Target, the sulfur carrier protein of Fodinibius salinus: MKKYRIGLLLSVHNDLMQISEDIVMELTVNGEQEKTEAETLQKLLQSFDIEHSEKGVAVAVNSTVIAREQWQDCQLNDGDKVEIIRATQGG

Starting nanobody, numbered sequentially along the chain: QVQLQESGGGLVQAGGSLRLSCAASGSLSDDDTAGWYRQAPGKQREFVAISIDGGTGYAGSVKGRFTISRDNAKNTVYLQMNSLEPEDTAVYYCNVLRGARHYWGQGTQVTVSA

Modelled complex:
């Protein structure tokens, strides 16, 4: 699907910005707006310094927790809401 | 296949407490992620609490009021809900994430009156 690319290609030319063929999305991470080229959850998490092997981290996309083994296959869409949940010991 | 059955829902006044239970068929393992979700009328289902890797995590709206716990001897997951607010009114679902698959219970209704 080239939906993101189409939207990027429609950017106003005189804004001195040309949308590259890289996919850029806007999504929410822990309530804050984030612009990213990450297409998968794993790539997004890497940009937050969260490696696949990091214990005690759960990640929800659109309010559903995504299995760690699916992070690399979880495709992100424009407008997605991502919650990074760092589990605490003591519970 | 994991079968889940919730119980403990009901009607409670604001400020009250409820404890939900979720009985799982078969053994839950440390590799299973246990959790609670809820769905209010007209809203999408949302994450509430998770038990993962020996720790716990919560949605911001319930943090400090809700506590997830697990009793391995009984294959049961609990959600203790304190200081309930009308906005907590929803059907609460138990969830087990095993591998890449979510298993869901049928849900239990929680209604918090003002």
């Amino acid at each position: 699907m080239k939906k993101y690319r189409i939207g990027l290609l429609l950017s106003v030319h005189n804004d001195l910005m040309q949308i590259s063929e890289d996919i850029v999305m806007e999504l929410t991470v822990n309530g804050e707006q984030e612009k990213t080229e990450a297409e998968t959850l794993q790539k997004l998490l890497q940009s937050f310094d969260i490696e696949h092997s990091e214990k005690g981290v759960a990640v929800a996309v659109n309010s559903t927790v995504i299995a760690r083994e699916q992070w690399q296959d979880c495709q992100l869409n424009d407008g997605d809401k991502v919650e990074i949940i760092r589990a605490t010991q003591g519970g | 296949q994991v079968q889940l059955q919730e119980s403990g829902g009901g009607l409670v006044q604001a400020g009250g407490s409820l404890r939900l239970s979720c009985a799982a068929s078969g053994s839950l393992s440390d590799d299973d992620t246990a959790g609670w979700y809820r769905q209010a009328p007209g809203k999408q289902r949302e994450f509430v609490a998770i038990s993962i890797d020996g720790g716990t995590g919560y949605a911001g709206s319930v943090k400090g009021r809700f506590t997830i716990s697990r009793d391995n001897a009984k294959n049961t997951v609990y959600l203790q809900m304190n200081s309930l607010e009308p906005e907590d009114t929803a059907v609460y679902y138990c969830n087990v994430l095993r591998g890449a698959r979510h298993y869901w219970g049928q849900g239990t209704q929680v209604t918090v009156s003002a």

All structures here are computed, and every statement about binding is a prediction drawn from a modelled interface, not a measurement.

## Candidate 1

Glutamine in place of the binder's Asp53, in CDR2, is predicted to be tolerated. The aspartate forms a salt bridge with target Arg68 and both packs against target Gly56 and hydrogen-bonds to its backbone. Neutral glutamine only grazes Gly56, while binder Ile52 picks up contact there. The salt bridge seems dispensable, but with nothing gained overall, the starting design remains the baseline.

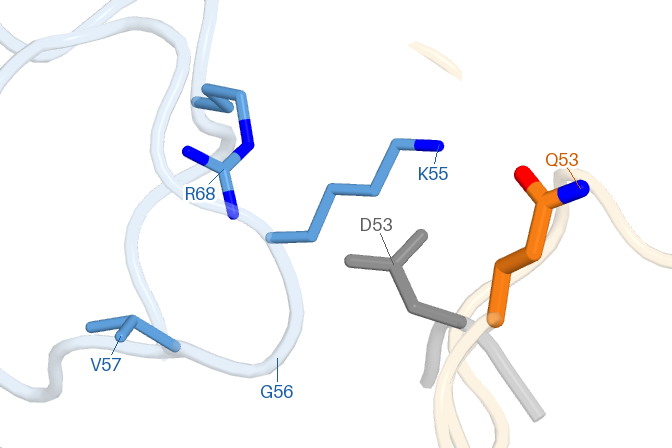
Glutamine in place of Asp53 near target Gly56 and Arg68, with the old side chain gray, the new one orange and target residues blue. Only one of the repeated predictions is pictured each time, with dashes for its possible hydrogen bonds; the text counts only contacts that most of the models share.

## Candidate 2

With glycine in place of the binder's Leu97, in CDR3, predicted affinity falls sharply. Leucine rests against target Ala67, whereas the variant cannot be placed reliably on the target. Removing the side chain probably sacrifices a nonpolar contact and loosens the loop. Leu97 stays.

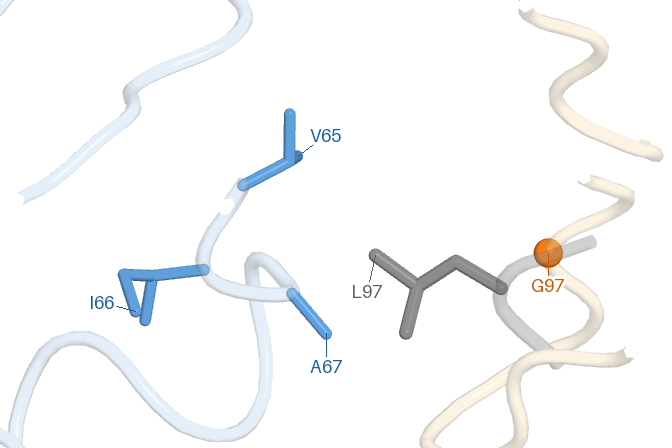
Glycine in place of Leu97, beside target Val65, Ile66 and Ala67.

## Candidate 3

Aspartate in place of the binder's Ile52, in CDR2, is predicted to be very damaging. Isoleucine covers Ala58 on a target strand, and no dependable complex emerges without it. A carboxylate is costly to strip of water, and an alanine methyl group offers no compensation, which may explain the loss. The baseline is unchanged.

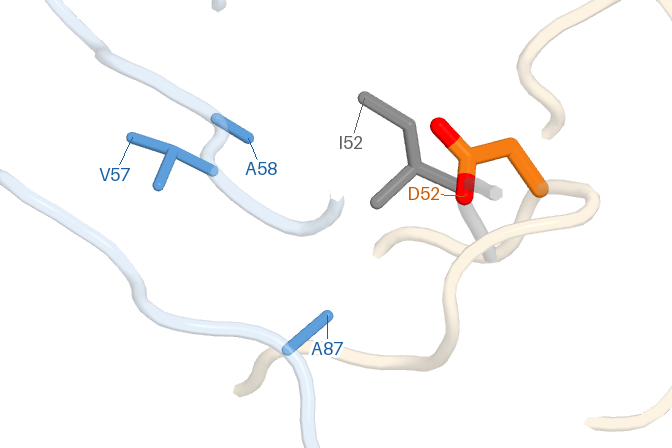
Aspartate in place of Ile52, overlaid on the earlier pose near target Val57, Ala58 and Ala87.

## Candidate 4

Predicted affinity falls steeply with glutamine in place of the binder's Leu97. The leucine's contact with target Ala67 gives way to an uncertain binding arrangement. Glutamine is similar in size but polar, suggesting that filling the space is not enough. The replacement is dropped.

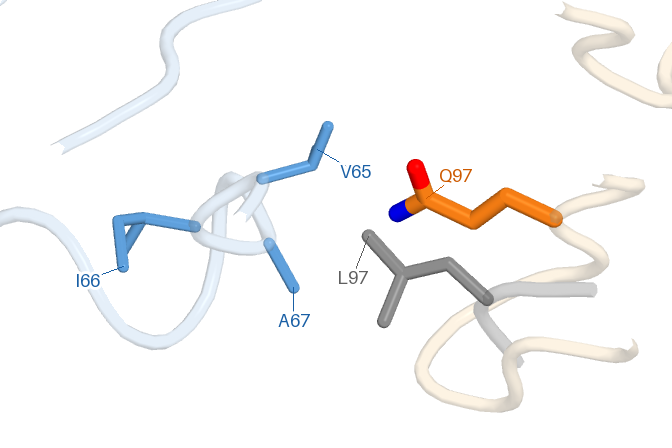
Glutamine in place of Leu97, with target Val65, Ile66 and Ala67.

## Candidate 5

Tyrosine in place of the binder's Gly55, in CDR2, is predicted to be damaging. Glycine only brushes target Ala87 and Thr88, yet the variant has no well-defined position on the target. The ring may crowd this approach or distort the loop. Glycine is retained.

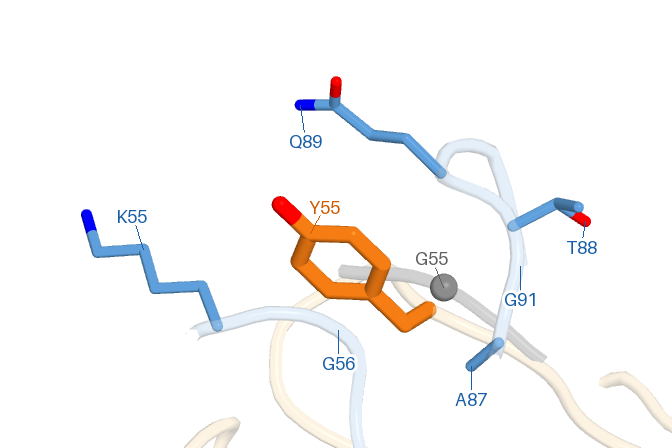
Tyrosine in place of Gly55, among target Lys55, Gly56, Ala87, Thr88 and Gln89.

## Candidate 6

Histidine in place of the binder's Gly99, in CDR3, leaves predicted affinity about level. Glycine makes glancing contact with target Ala67 and Glu69, and histidine with Glu69 alone. The position appears peripheral, with room for a ring but little for it to grip. The baseline stands.

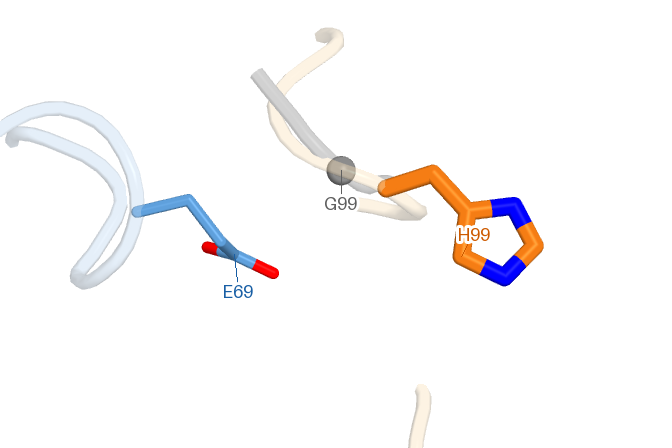
Histidine in place of Gly99, next to target Glu69.

## Candidate 7

With alanine in place of the binder's Gly55, predicted affinity falls. Glycine's faint contact with target Ala87 and Thr88 again gives way to an unreliable complex. Since even a methyl group is costly, the loop may need a backbone shape that glycine adopts most easily. Alanine is set aside.

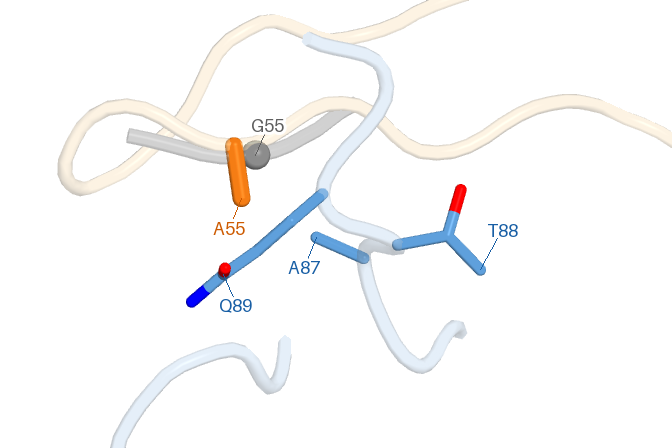
Alanine in place of Gly55, near target Ala87, Thr88 and Gln89.

## Candidate 8

The model predicts that valine in place of the binder's Ala100, in CDR3, is tolerated. Alanine leans on Gln70 in a short target helix, and valine keeps that contact while also reaching Ala67. The extra packing brings no evident benefit, so alanine stays.

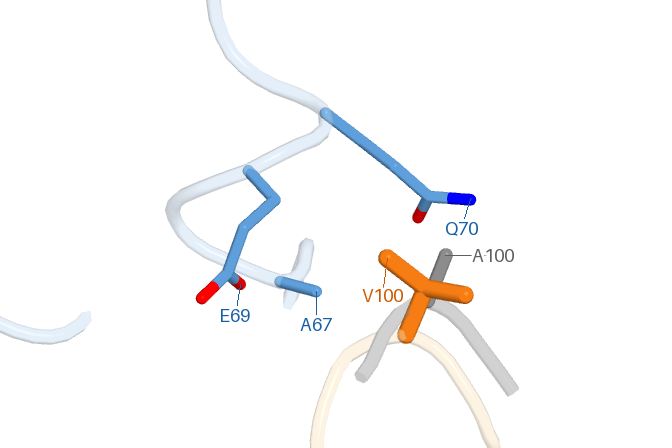
Valine in place of Ala100, alongside target Ala67, Glu69 and Gln70.

## Candidate 9

Arginine in place of the binder's Ile50, in CDR2, makes predicted affinity fall a long way. Isoleucine sits against target Val65, while the arginine variant finds no trustworthy fit. A long, charged side chain is probably hard to accommodate on this nonpolar surface. The baseline is kept.

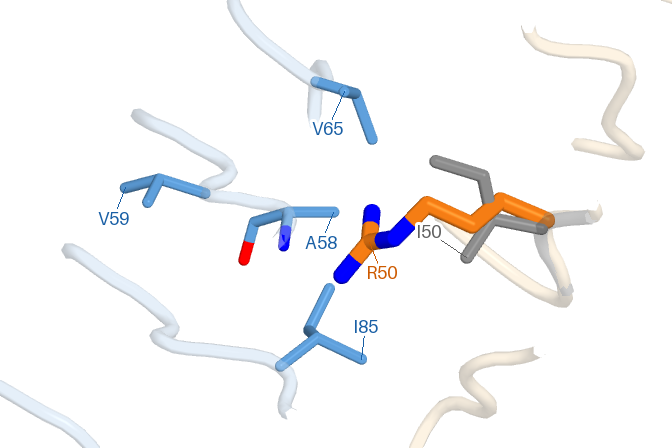
Arginine in place of Ile50, overlaid on the earlier pose near target Ala58, Val59, Val65 and Ile85.

## Candidate 10

Asparagine in place of the binder's Gly55 is predicted to be severely damaging. The light touch on target Ala87 and Thr88 is again followed by an unresolved arrangement. Asparagine can often stand in for glycine in turns, so the trouble may be lack of room as well as backbone shape, though the contacts cannot tell. Gly55 remains.

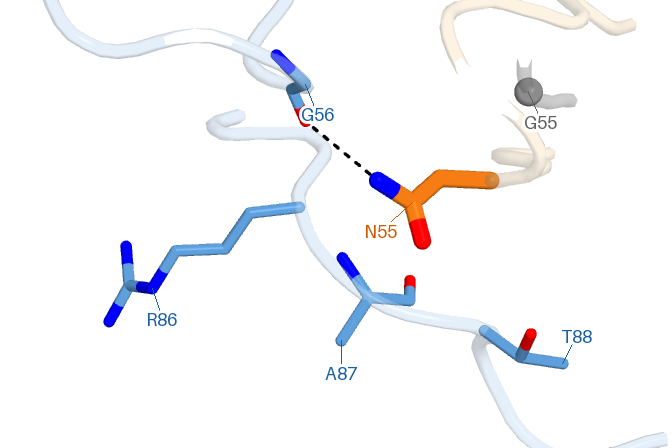
Asparagine in place of Gly55, with target Gly56, Arg86, Ala87 and Thr88.

## Candidate 11

For tyrosine in place of the binder's Leu97, predicted affinity falls heavily. Leucine fits against target Ala67, but tyrosine yields no credible complex. Taken with glycine and glutamine, this suggests a need for a medium-sized aliphatic side chain. Leucine is kept.

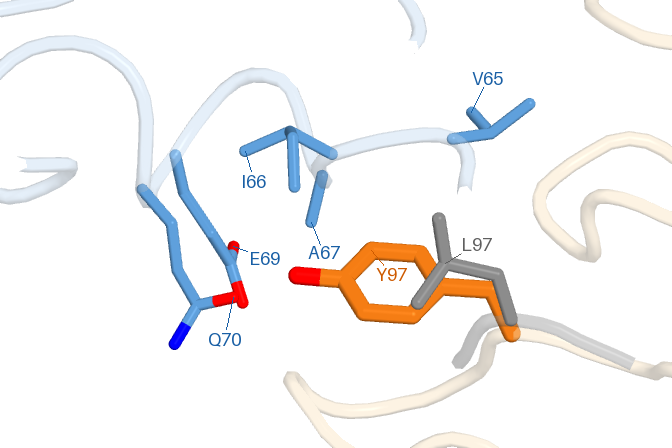
Tyrosine in place of Leu97, overlaid on the earlier pose near target Val65, Ala67, Glu69 and Gln70.

## Candidate 12

Valine in place of the binder's Ile50 is predicted to be advantageous. Packing at this position shifts from target Val65 to target Ala58. Valine is still branched and nonpolar but has one carbon fewer, which may let the surfaces settle together more easily. This candidate becomes the baseline.

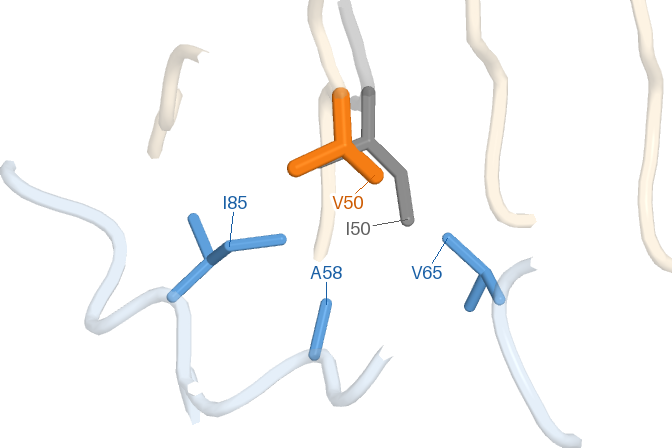
Valine in place of Ile50, facing target Ala58, Val65 and Ile85.

## Candidate 13

With serine in place of the binder's Gly57, in CDR2, predicted affinity falls far below the new baseline. Glycine skims target Ile85 and Ala87, and serine leaves the docking uncertain. There may be too little space for a side chain against this target strand. The Val50 baseline continues.

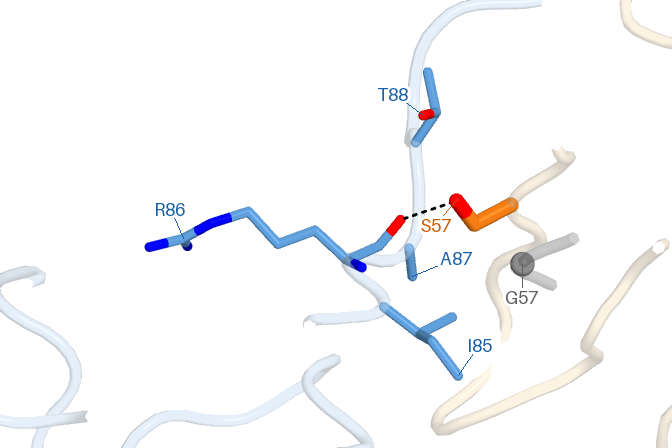
Serine in place of Gly57, along target Ile85, Arg86, Ala87 and Thr88.

## Candidate 14

Phenylalanine in place of the binder's Ile52 makes predicted affinity rise greatly. Where isoleucine rested on target Ala58, the ring spreads across Gly56, Val57, Ala58, Ile85 and Ala87. These nonpolar and mostly small residues plausibly offer a shallow bed for a flat aromatic group, consistent with the poor showing of aspartate.

Nearby contacts shift too. The binder's framework Phe47 leaves target Val65 and gains Ala60 and Glu83, and binder Thr56 adds hydrogen bonding to target Thr88. Binder Val50 loses its packing on target Ala58, and binder Asp53 gives up its salt bridge to target Arg68. Phe52 joins Val50 in the baseline.

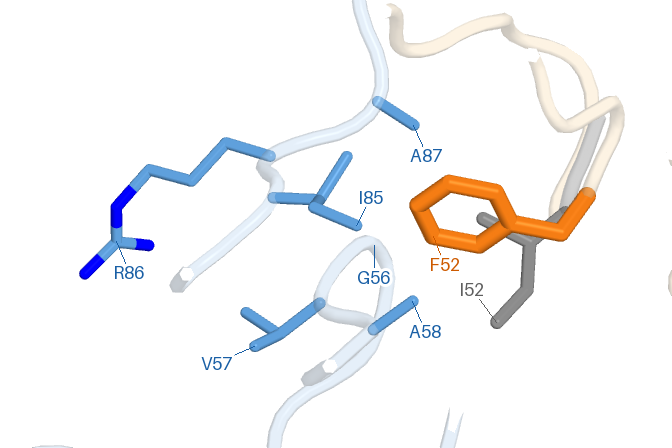
Phenylalanine in place of Ile52, over target Gly56, Val57, Ala58, Ile85 and Ala87.

## Candidate 15

Serine in place of the binder's Gly57, now alongside Phe52, is predicted to be highly damaging. Glycine grazes target Ile85, and serine grazes both Ile85 and Arg86, but binder Phe47 loses its packing on target Ala60 and Ser63. The added side chain may nudge the surfaces apart, weakening contacts elsewhere. Gly57 stays.

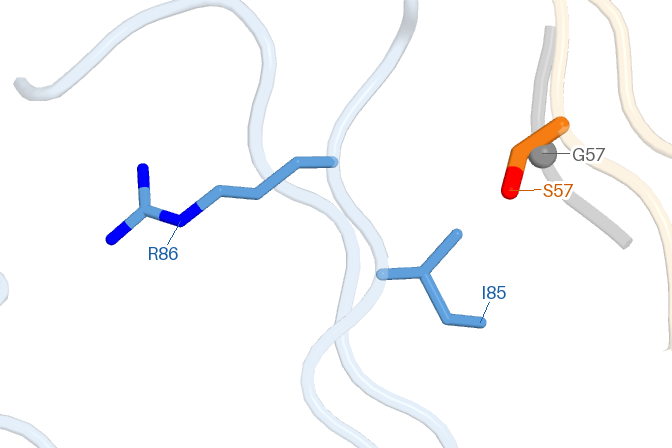
Serine in place of Gly57, beside target Ile85 and Arg86.

## Candidate 16

Predicted affinity holds roughly steady with arginine in place of the binder's Ala100. In the current baseline, alanine packs against target Glu69 and Gln70 and hydrogen-bonds to Glu69 through its backbone. Arginine keeps the packing, bonds to the Glu69 backbone and adds a salt bridge to target Asp73. Water may screen that charge pair enough to offset its value. Ala100 is retained.

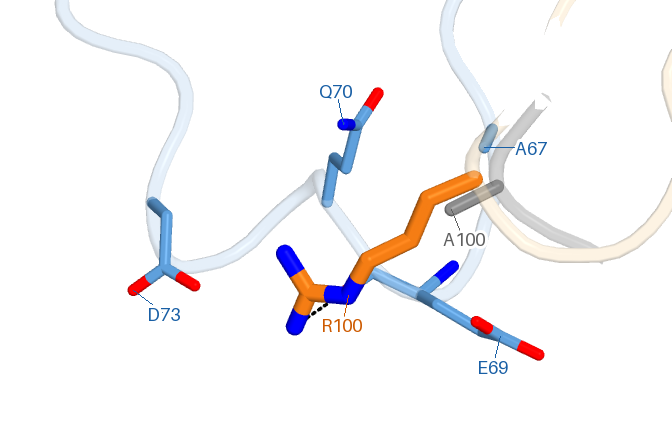
Arginine in place of Ala100, near target Ala67, Glu69, Gln70 and Asp73.

## Candidate 17

With isoleucine in place of the binder's Thr33, in CDR1, predicted affinity rises. Threonine has no consistent contact with the target. Isoleucine lightly touches target Ala58 and Val65, and binder Leu97 now packs against Val65 as well. Exchanging a hydroxyl for hydrocarbon may complete the nonpolar cluster, although the direct contact is faint. The replacement is carried forward.

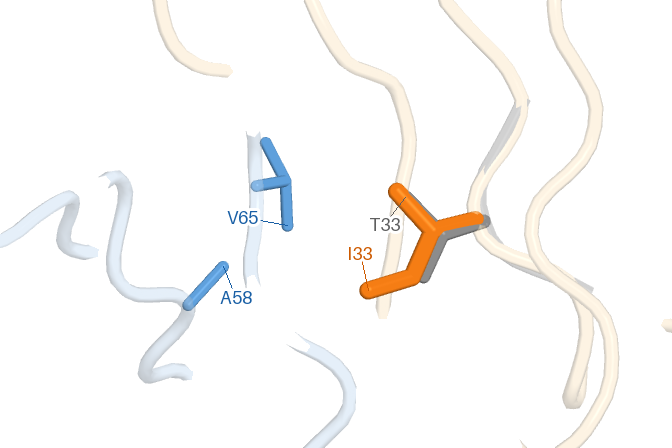
Isoleucine in place of Thr33, near target Ala58 and Val65.

## The resulting design

The best design overall combines Ile33, Val50 and Phe52: QVQLQESGGGLVQAGGSLRLSCAASGSLSDDDIAGWYRQAPGKQREFVAVSFDGGTGYAGSVKGRFTISRDNAKNTVYLQMNSLEPEDTAVYYCNVLRGARHYWGQGTQVTVSA

Its interface is modelled with confidence, and its predicted affinity is far above that of the starting nanobody.

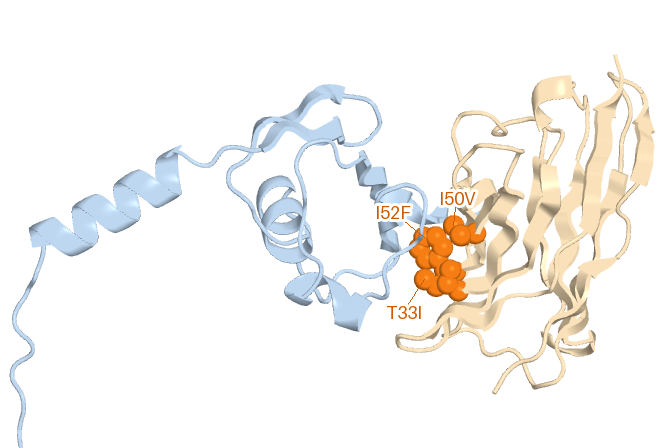
The whole final complex, with the target pale blue, the binder pale orange and side chains that differ from the start as orange spheres.

## What the target wants

The predictions favor nonpolar coverage of the target surface around Ala58, Val65, Ala67, Ile85 and Ala87. On the binder, that means an aromatic ring at position 52, a compact valine at 50 against target Ile85, leucine at 97 against target Val65 and Ala67, and isoleucine at 33.

Other modelled anchors were never varied, so their importance is untested. Binder Phe47 packs across target Ala60, Ser63, Glu83 and Ile85 and pairs its backbone with Ser63. Binder Tyr37 rests on target Thr64 and, like binder His102, hydrogen-bonds to the backbone of target Val65. Binder Thr56 hydrogen-bonds to target Thr88.

Binder positions 53, 99 and 100 accept the replacements tried, and salt bridges to target Arg68 or Asp73 bring no clear predicted gain. The predictions favor keeping glycine at binder positions 55 and 57, avoiding charge at 50 and 52, and avoiding a missing, polar or bulky aromatic side chain at 97.